# Minibinder design against a Bacteriovoracales DUF2267 protein

The target is a DUF2267 domain-containing protein from Bacteriovoracales; the sequence used may be a single domain of it.

Target sequence: MEHFLLVKSLKKEIIMEQSRNIDTQDQKHHQKTNEFYHKASQALGVHKETCKKISQCILRNIVQRIHPNEAKHLISELPYDLKQECSECVTGPDKSIDAQKFKSDIQRVSKIDDIDSQEIARKFWSFLTGWLNEYEAEGKGETFDVLDNLPKDVKALFGHPIH

Starting minibinder, 91 residues: SLKKLIQLLMKLEQITIDYEDDLLKIQEDKRQASHRFKKKYEQNVKNGKSEQQELQKYQQSLQQLDQQAEQQIKQAKQKYIQRIQQAIAQA

Backbone model:
Amino acid sequence: MEHFLLVKSLKKEIIMEQSRNIDTQDQKHHQKTNEFYHKASQALGVHKETCKKISQCILRNIVQRIHPNEAKHLISELPYDLKQECSECVTGPDKSIDAQKFKSDIQRVSKIDDIDSQEIARKFWSFLTGWLNEYEAEGKGETFDVLDNLPKDVKALFGHPIH
Amino acid sequence: SLKKLIQLLMKLEQITIDYEDDLLKIQEDKRQASHRFKKKYEQNVKNGKSEQQELQKYQQSLQQLDQQAEQQIKQAKQKYIQRIQQAIAQA
Repeated sequence: MEHFLLVKSLKKEIIMEQSRNIDTQDQKHHQKTNEFYHKASQALGVHKETCKKISQCILRNIVQRIHPNEAKHLISELPYDLKQECSECVTGPDKSIDAQKFKSDIQRVSKIDDIDSQEIARKFWSFLTGWLNEYEAEGKGETFDVLDNLPKDVKALFGHPIH
Repeated sequence: SLKKLIQLLMKLEQITIDYEDDLLKIQEDKRQASHRFKKKYEQNVKNGKSEQQELQKYQQSLQQLDQQAEQQIKQAKQKYIQRIQQAIAQA
């Protein structure tokens, strides 16, 4: 236990030192984006480029589906690449975006003809929730409130509890 | 020193991550090709071609695909081992 925590702490310090010594904010932001896609790729079971397309697709649809203020809150919590991909999509709320559109778009961007879009959506939501919880310290309720305001059919698609 | 060891371990971790992504891509490409072969078989039978002949072609295509994927996995593993050895030698 103690050795694991020491190694984890040293890795963090080495990464932060490299960022300061060489760095612009862009390098730090790209590293965080790369970590997101690596972990998402493992969670979804697709290689990194497919994972990137799916992640962008799901998040752009979420951002377009919800009210602009909620969309801006979600975007502020995303890694840099995804902030860039989603910021032009704050055009909602587009209530025509339903669970079927999410599933059909996932299939289209993955270019995997027999992909299980329902399973992919559920896995991505589970991953995203964990990612956002890790990066919002004690104020995590605000991020969940934004995601929790999705319509009932989209929540069901993602496996989110329905009240 | 401990710092140099941690830096080597981080590099080895990245090499392993790259290898795992290579394997995911090979699996993904194989899945795509298999599905396209199945669709071609189904369309040819629907268009009146001999089901027995088309099934044989489909099965041969799957066998070739399996062999191709095995070769790609071998190449990815060789690349992975070479990168590990090179990183250790440079440390």

The target's site runs from a helical patch around Lys11 and Ile14, past Asn34 and His38, to two loops, Gly45–His47 and Lys111–Ile115. The binder laid its first helix along this surface.

All structures and outcomes here were predicted by computation, and no binding was measured. A script chose the edits, all on the binder, and each variant was compared with the baseline, the best design up to that point.

## The contacts along helix 1

When I6L+R31W was introduced into the starting design, predicted binding was greatly weakened. Binder Leu6 kept the contact with target Ile14 and added Leu10. Binder Arg31 had rested against target Ile112 and held Asp114 by a salt bridge and a backbone hydrogen bond, whereas tryptophan found no stable partner, making it the likelier cause.

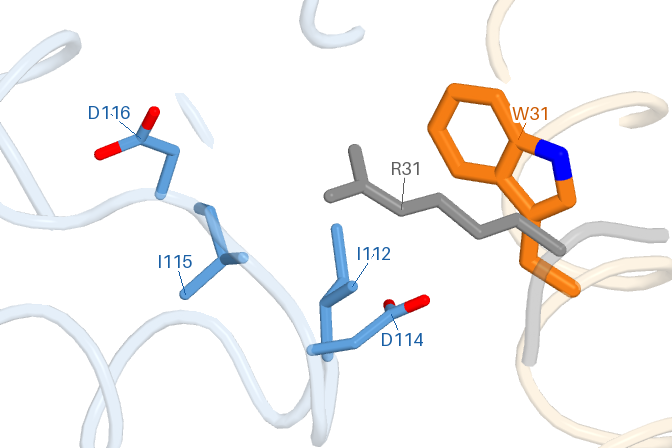
R31W near target Ile112 and Asp114, with the old side chain in gray, the new one in orange and target residues in blue. The close-ups each come from a single predicted structure, whose polar contacts are dashed; some don't hold up in repeat predictions, and the text doesn't count them.

In the M10W+L24S+E28H variant, predicted recognition of the target was much poorer, and the binder could not be placed reliably. Its Met10 had touched target Lys11, Ile14 and Ile15, its Leu24 had covered the Gly45–His47 loop, and its Glu28 had hydrogen-bonded to His47 and Thr50. Any of these losses could have been responsible.

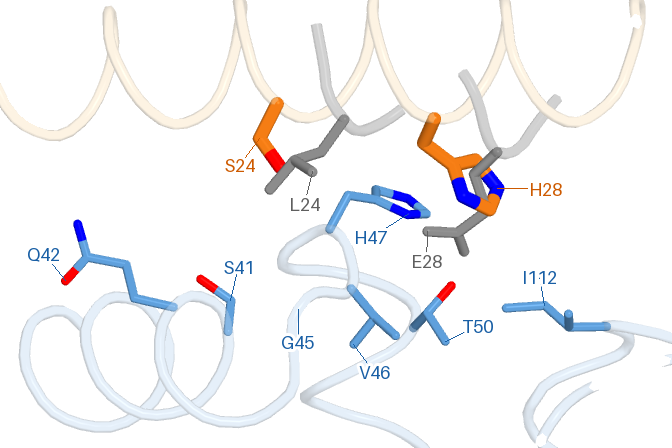
E28H and L24S beside target Gly45, Val46, His47 and Thr50.

As for K3E+D21A+K25W, the binder was predicted to bind far worse, again with no dependable placement. Binder Lys3 had formed a salt bridge with target Glu17, which glutamate would repel. Binder Asp21 and Lys25 had both leaned on target His47, and alanine cannot reproduce the aspartate's hydrogen bond to the Lys48 backbone.

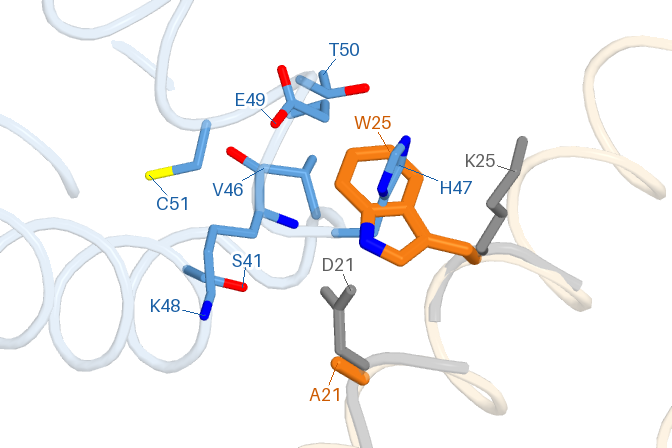
K25W and D21A laid onto the baseline pose, near target His47 and Lys48.

K3Q+I17Y on the binder raised predicted binding above the baseline. Binder Gln3 gave up the salt bridge to target Glu17, while Tyr17 lay against target His38, as isoleucine had. Binder Gln14 and Glu20 gained hydrogen bonds to target Asn34 and His38 respectively, although some packing was lost elsewhere. The broad ring may have seated the helix better, but the edits were not separated. Both were carried forward.

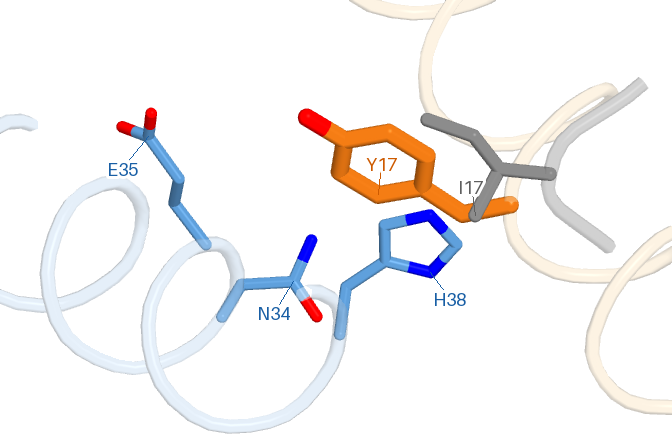
I17Y beside target Asn34, Glu35 and His38.

In the E20D+E28Q+Q32N variant, predicted recognition improved over the baseline. Binder Asp20 still touched target His38 but lost the hydrogen bond, and Gln28 retained its bonds to Thr50 and the His47 backbone. Binder Gln32 had by now only rested on target Ile112; the shorter asparagine bonded to the backbone of Lys111 and Asp113. Binder Leu24 and Arg31 also gained packing, suggesting a closer overall fit. All three edits joined the baseline.

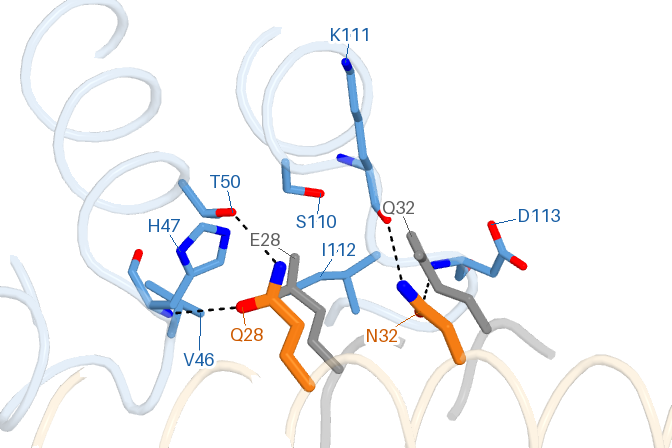
E28Q and Q32N near target His47, Thr50 and Lys111–Asp113.

## The start of helix 1 and the second helix

When Q3K+E13Q was introduced, predicted binding was essentially unchanged, and the baseline stayed. Binder position 3 only grazed the target with either side chain. Binder Gln13 lost the glutamate's salt bridge to target Lys11 and merely brushed Gln31, so that charge pair seemed dispensable.

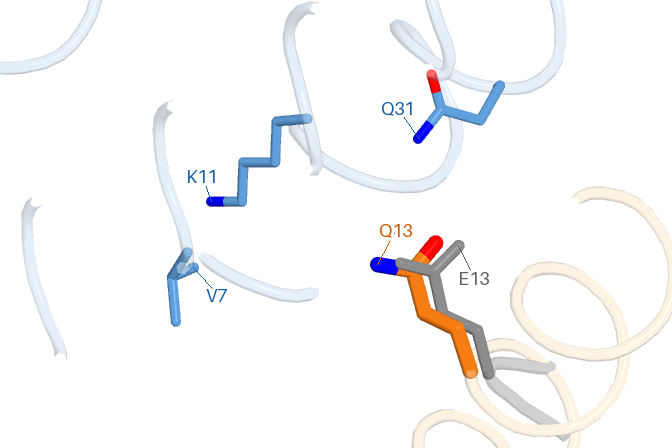
E13Q near target Val7, Lys11 and Gln31.

In the M10L+Y80E variant, predicted recognition was intact but no better, so neither edit was kept. Binder Met10 had packed against target Gln31, while leucine made only glancing contact with Gln18 and Gln31. Binder position 80, on helix 2, had no lasting target contact before or after.

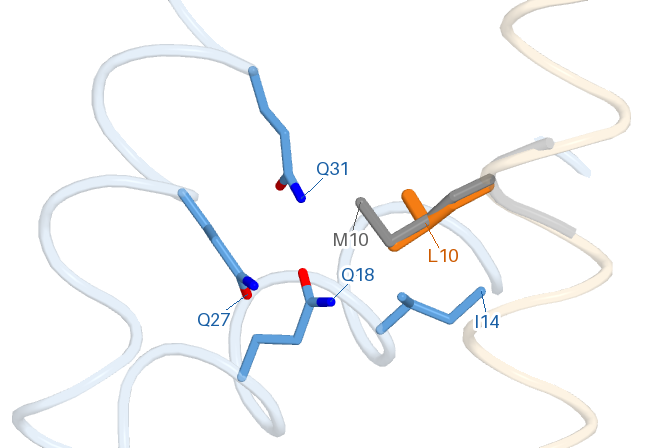
M10L near target Ile14, Gln18 and Gln31.

## The His38 helix and the two loops

As for D20L+N32Y, predicted binding ended up far worse. Binder Leu20 packed against target Gln42 instead of His38, and Leu24 lost touch with Ser41 and Gln42. Binder Tyr32 only skimmed target Lys111, abandoning the asparagine's backbone hydrogen bonds. Binder Gln14 gained a bond to target His38, but the larger side chains probably disturbed the fit.

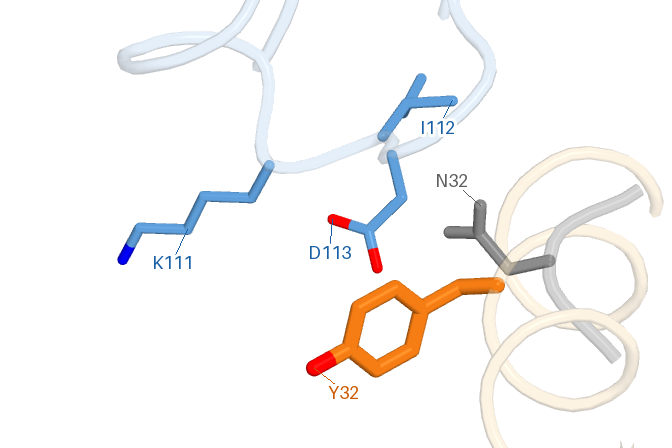
N32Y beside target Lys111, Ile112 and Asp113.

L9I+Y17T on the binder sent predicted binding sharply down. Binder Ile9 packed on target Ile14, which leucine had only grazed. Binder Tyr17 had spanned target Asn34 and His38, whereas threonine reached only His38. The bond from binder Gln14 to target Asn34 also vanished, as did Leu24's contact with Gln42. A short, branched residue at 17 may have supported this stretch poorly.

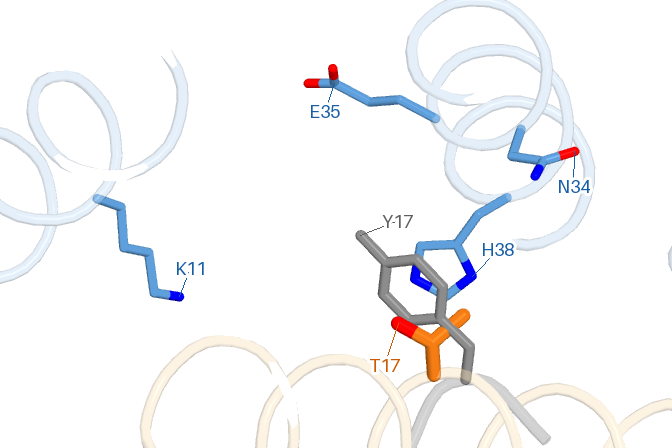
Y17T beside target Asn34, Glu35 and His38.

In the I6T+D21K variant, predicted recognition was far poorer than in the baseline, with no reliable binding position. Threonine offered less nonpolar surface where binder Ile6 had met target Ile14. Lysine could not accept binder Asp21's hydrogen bond from the target Lys48 backbone, and would put like charges close together.

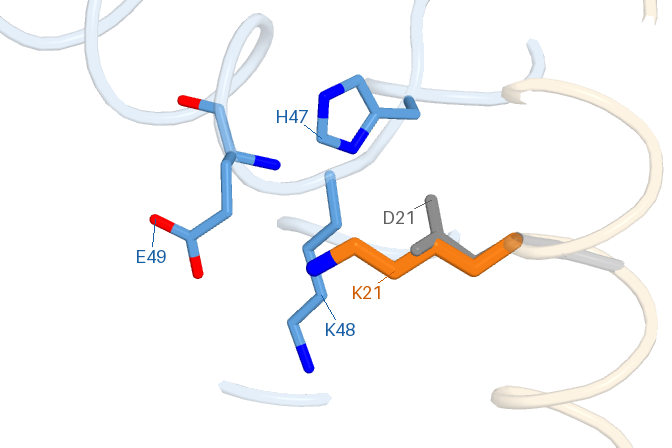
D21K laid onto the baseline pose, near target His47, Lys48 and Glu49.

When Q3E+L24Y was introduced, predicted binding was severely weakened and the docking became uncertain. Binder Gln3 had scarcely reached target Gln18, but Leu24 had nestled among Ser41, Gln42, Gly45, Val46 and His47. Tyrosine may have been too bulky for that niche.

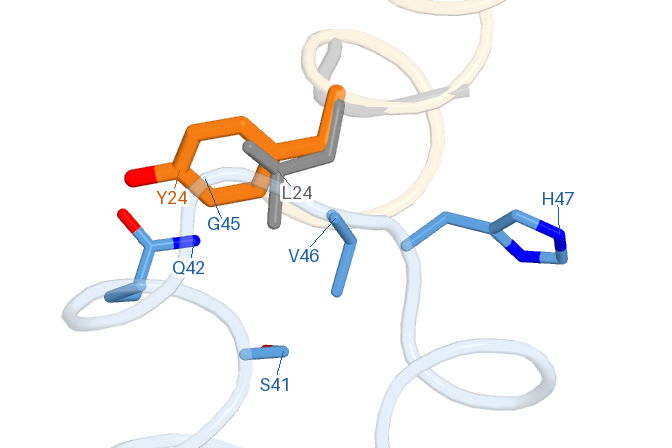
L24Y laid onto the baseline pose, among target Ser41, Gln42 and Gly45–His47.

In the D20T+D21E+R31Y variant, predicted recognition was much poorer, and no trustworthy complex emerged. The edits replaced the binder's contacts with target His38, the Lys48 backbone and Asp114 all at once. Glutamate kept the charge at 21 but may have been too long, and tyrosine could not form the arginine's salt bridge.

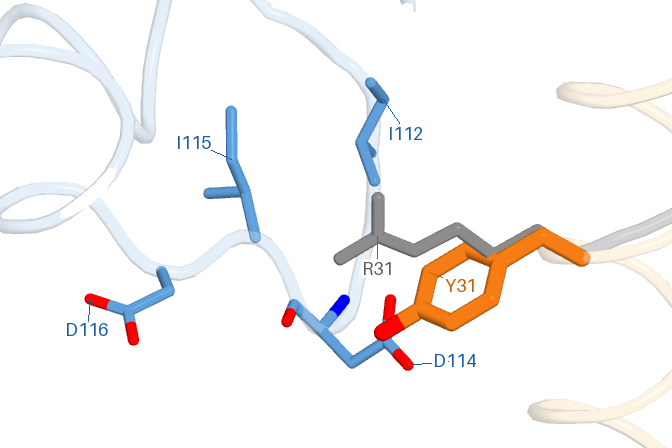
R31Y laid onto the baseline pose, near target Ile112 and Asp114.

As for L2F+D20E+R31A, the binder was predicted to bind worse. Binder Phe2 just reached target Glu17, where leucine had made no stable contact, and Glu20 regained the hydrogen bond to His38. Binder Ala31, however, lost the arginine's hold on target Ile112 and Asp114, and neighboring Asn32 lost its backbone bonds. Release of this loop probably explains the decline.

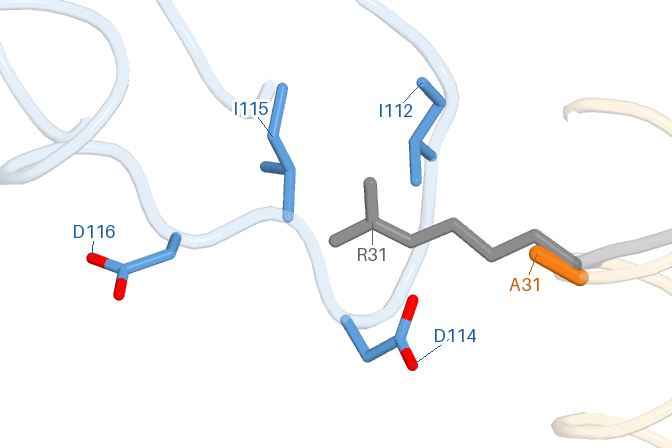
R31A near target Ile112, Asp114 and Ile115.

Q28E+H35N on the binder moved predicted binding up. Restored binder Glu28 kept the glutamine's contacts, added a hydrogen bond to the target His47 side chain, and packed against His47 and Thr50. Binder Asn35 hydrogen-bonded to target Asp114, where histidine had only rested on Asp113 and Asp114. Binder Lys39 gained a salt bridge to target Asp113, while Asn32 lost its backbone bonds. The new polar contacts apparently outweighed that loss, and both edits were carried forward.

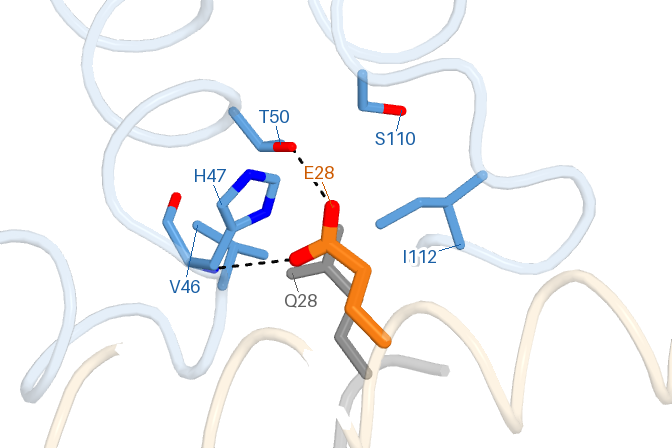
Q28E among target His47, Thr50 and Ile112.

## The middle of helix 1

In the Y17M+D20E variant, predicted recognition was about equal to that of the baseline, which was retained. Binder Met17 packed on target His38 as tyrosine had, and Glu20 added a hydrogen bond to it. Binder Asp21 traded its contacts with target His47 and the Lys48 backbone for a hydrogen bond to His38 and a salt bridge to Lys48.

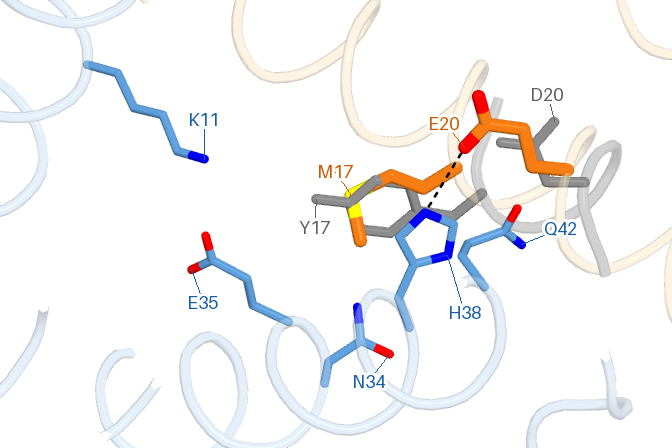
Y17M and D20E near target Asn34, His38 and Gln42.

When D20E+D21H was introduced, predicted binding was greatly weakened and the binder had no well-defined position. Since D20E had just been tolerated, albeit alongside Y17M, D21H was the likelier cause. Histidine lacks the small carboxylate that had engaged target Lys48 in either arrangement.

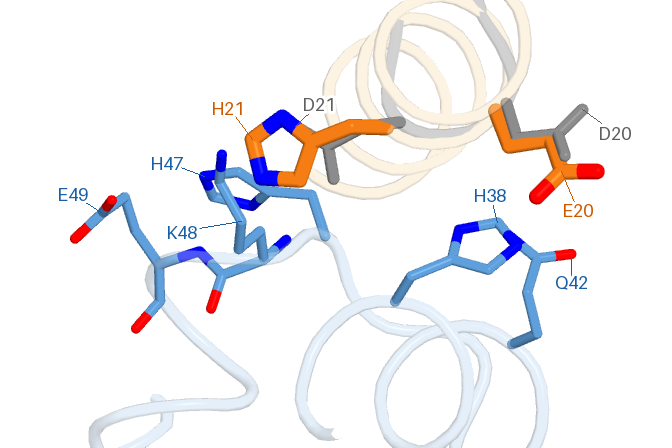
D21H and D20E laid onto the baseline pose, near target His38, His47 and Lys48.

In the M10N+L24F+K39N variant, predicted recognition was far poorer, and the modelled placement was unreliable. The edits replaced the methionine against target Gln31, removed the salt bridge to Asp113, and put a ring in the leucine's niche by Gly45–His47. Crowding would fit the earlier L24Y result, though the other edits may have contributed.

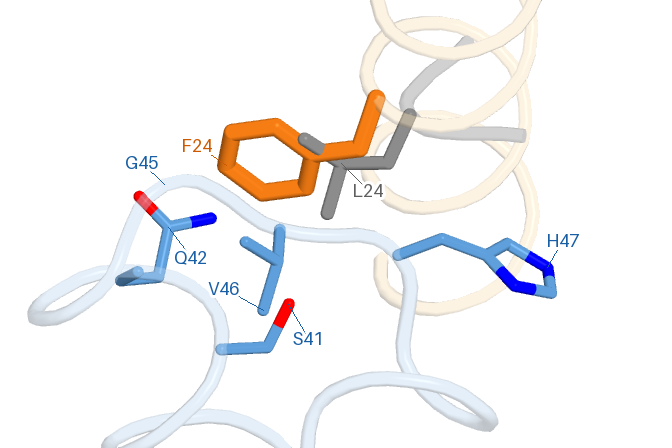
L24F among target Ser41, Gln42 and Gly45–His47.

As for L9F+Y17R, predicted binding ended up worse. Binder Phe9 lost the leucine's faint contact with target Leu10. Binder Arg17 still packed against target His38, but Gln14 lost its bond to Asn34. That bond had also disappeared with threonine at 17 and survived with methionine, suggesting that a long, uncharged side chain helped to maintain it.

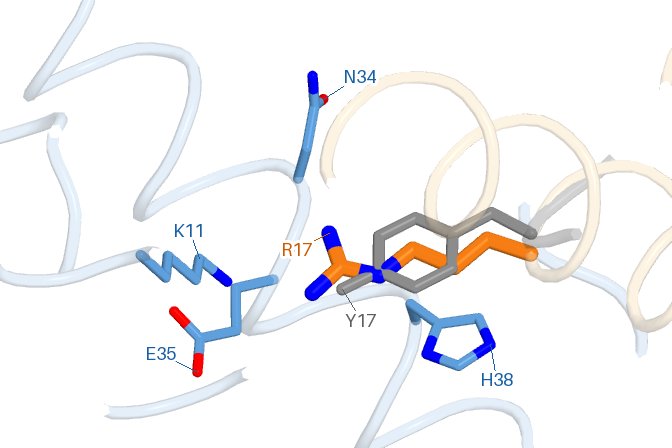
Y17R near target Lys11, Asn34 and His38.

## What the target wants from a binder

The best design was the Q28E+H35N variant, which differed from the start by K3Q+I17Y+E20D+Q32N+H35N. It was predicted to bind far better than the starting design, with a confidently modelled interface.

Final sequence: SLQKLIQLLMKLEQITYDYDDDLLKIQEDKRNASNRFKKKYEQNVKNGKSEQQELQKYQQSLQQLDQQAEQQIKQAKQKYIQRIQQAIAQA

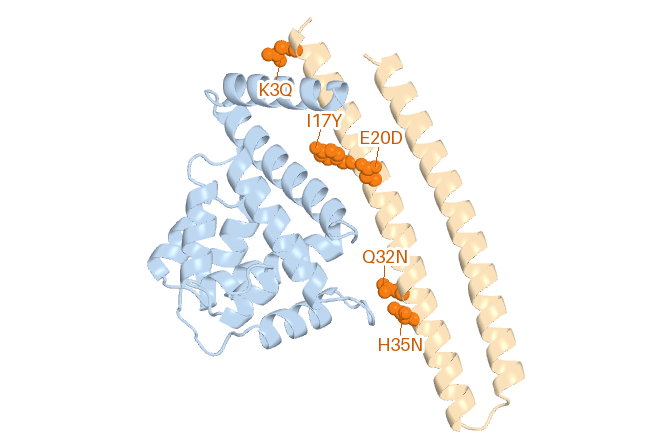
The final complex, with the target in pale blue, the binder in pale orange and side chains that differ from the start as orange spheres.

The predictions favored a helix anchored on both target loops. At the first, they favored binder Asp21 against target Lys48, a medium-sized aliphatic Leu24 over Gly45–His47, and Glu28 bonding to His47 and Thr50, where glutamine also served. At the acidic second loop, they favored a positive Arg31 and a small polar Asn35 facing Asp114, with Lys39 paired to Asp113.

Against target His38, the predictions favored tyrosine or methionine at binder position 17 and an acidic residue at 20, with Gln14 bonding to target Asn34. Binder positions 3, 10 and 13 tolerated conservative changes.

Edits were always combined, so individual effects remain inferences. Even so, every variant that replaced binder Asp21, Leu24 or Arg31 was predicted to bind worse. The predictions argued for preserving those three, and for avoiding threonine or arginine at 17 and aromatic bulk at 24, 31 or 32.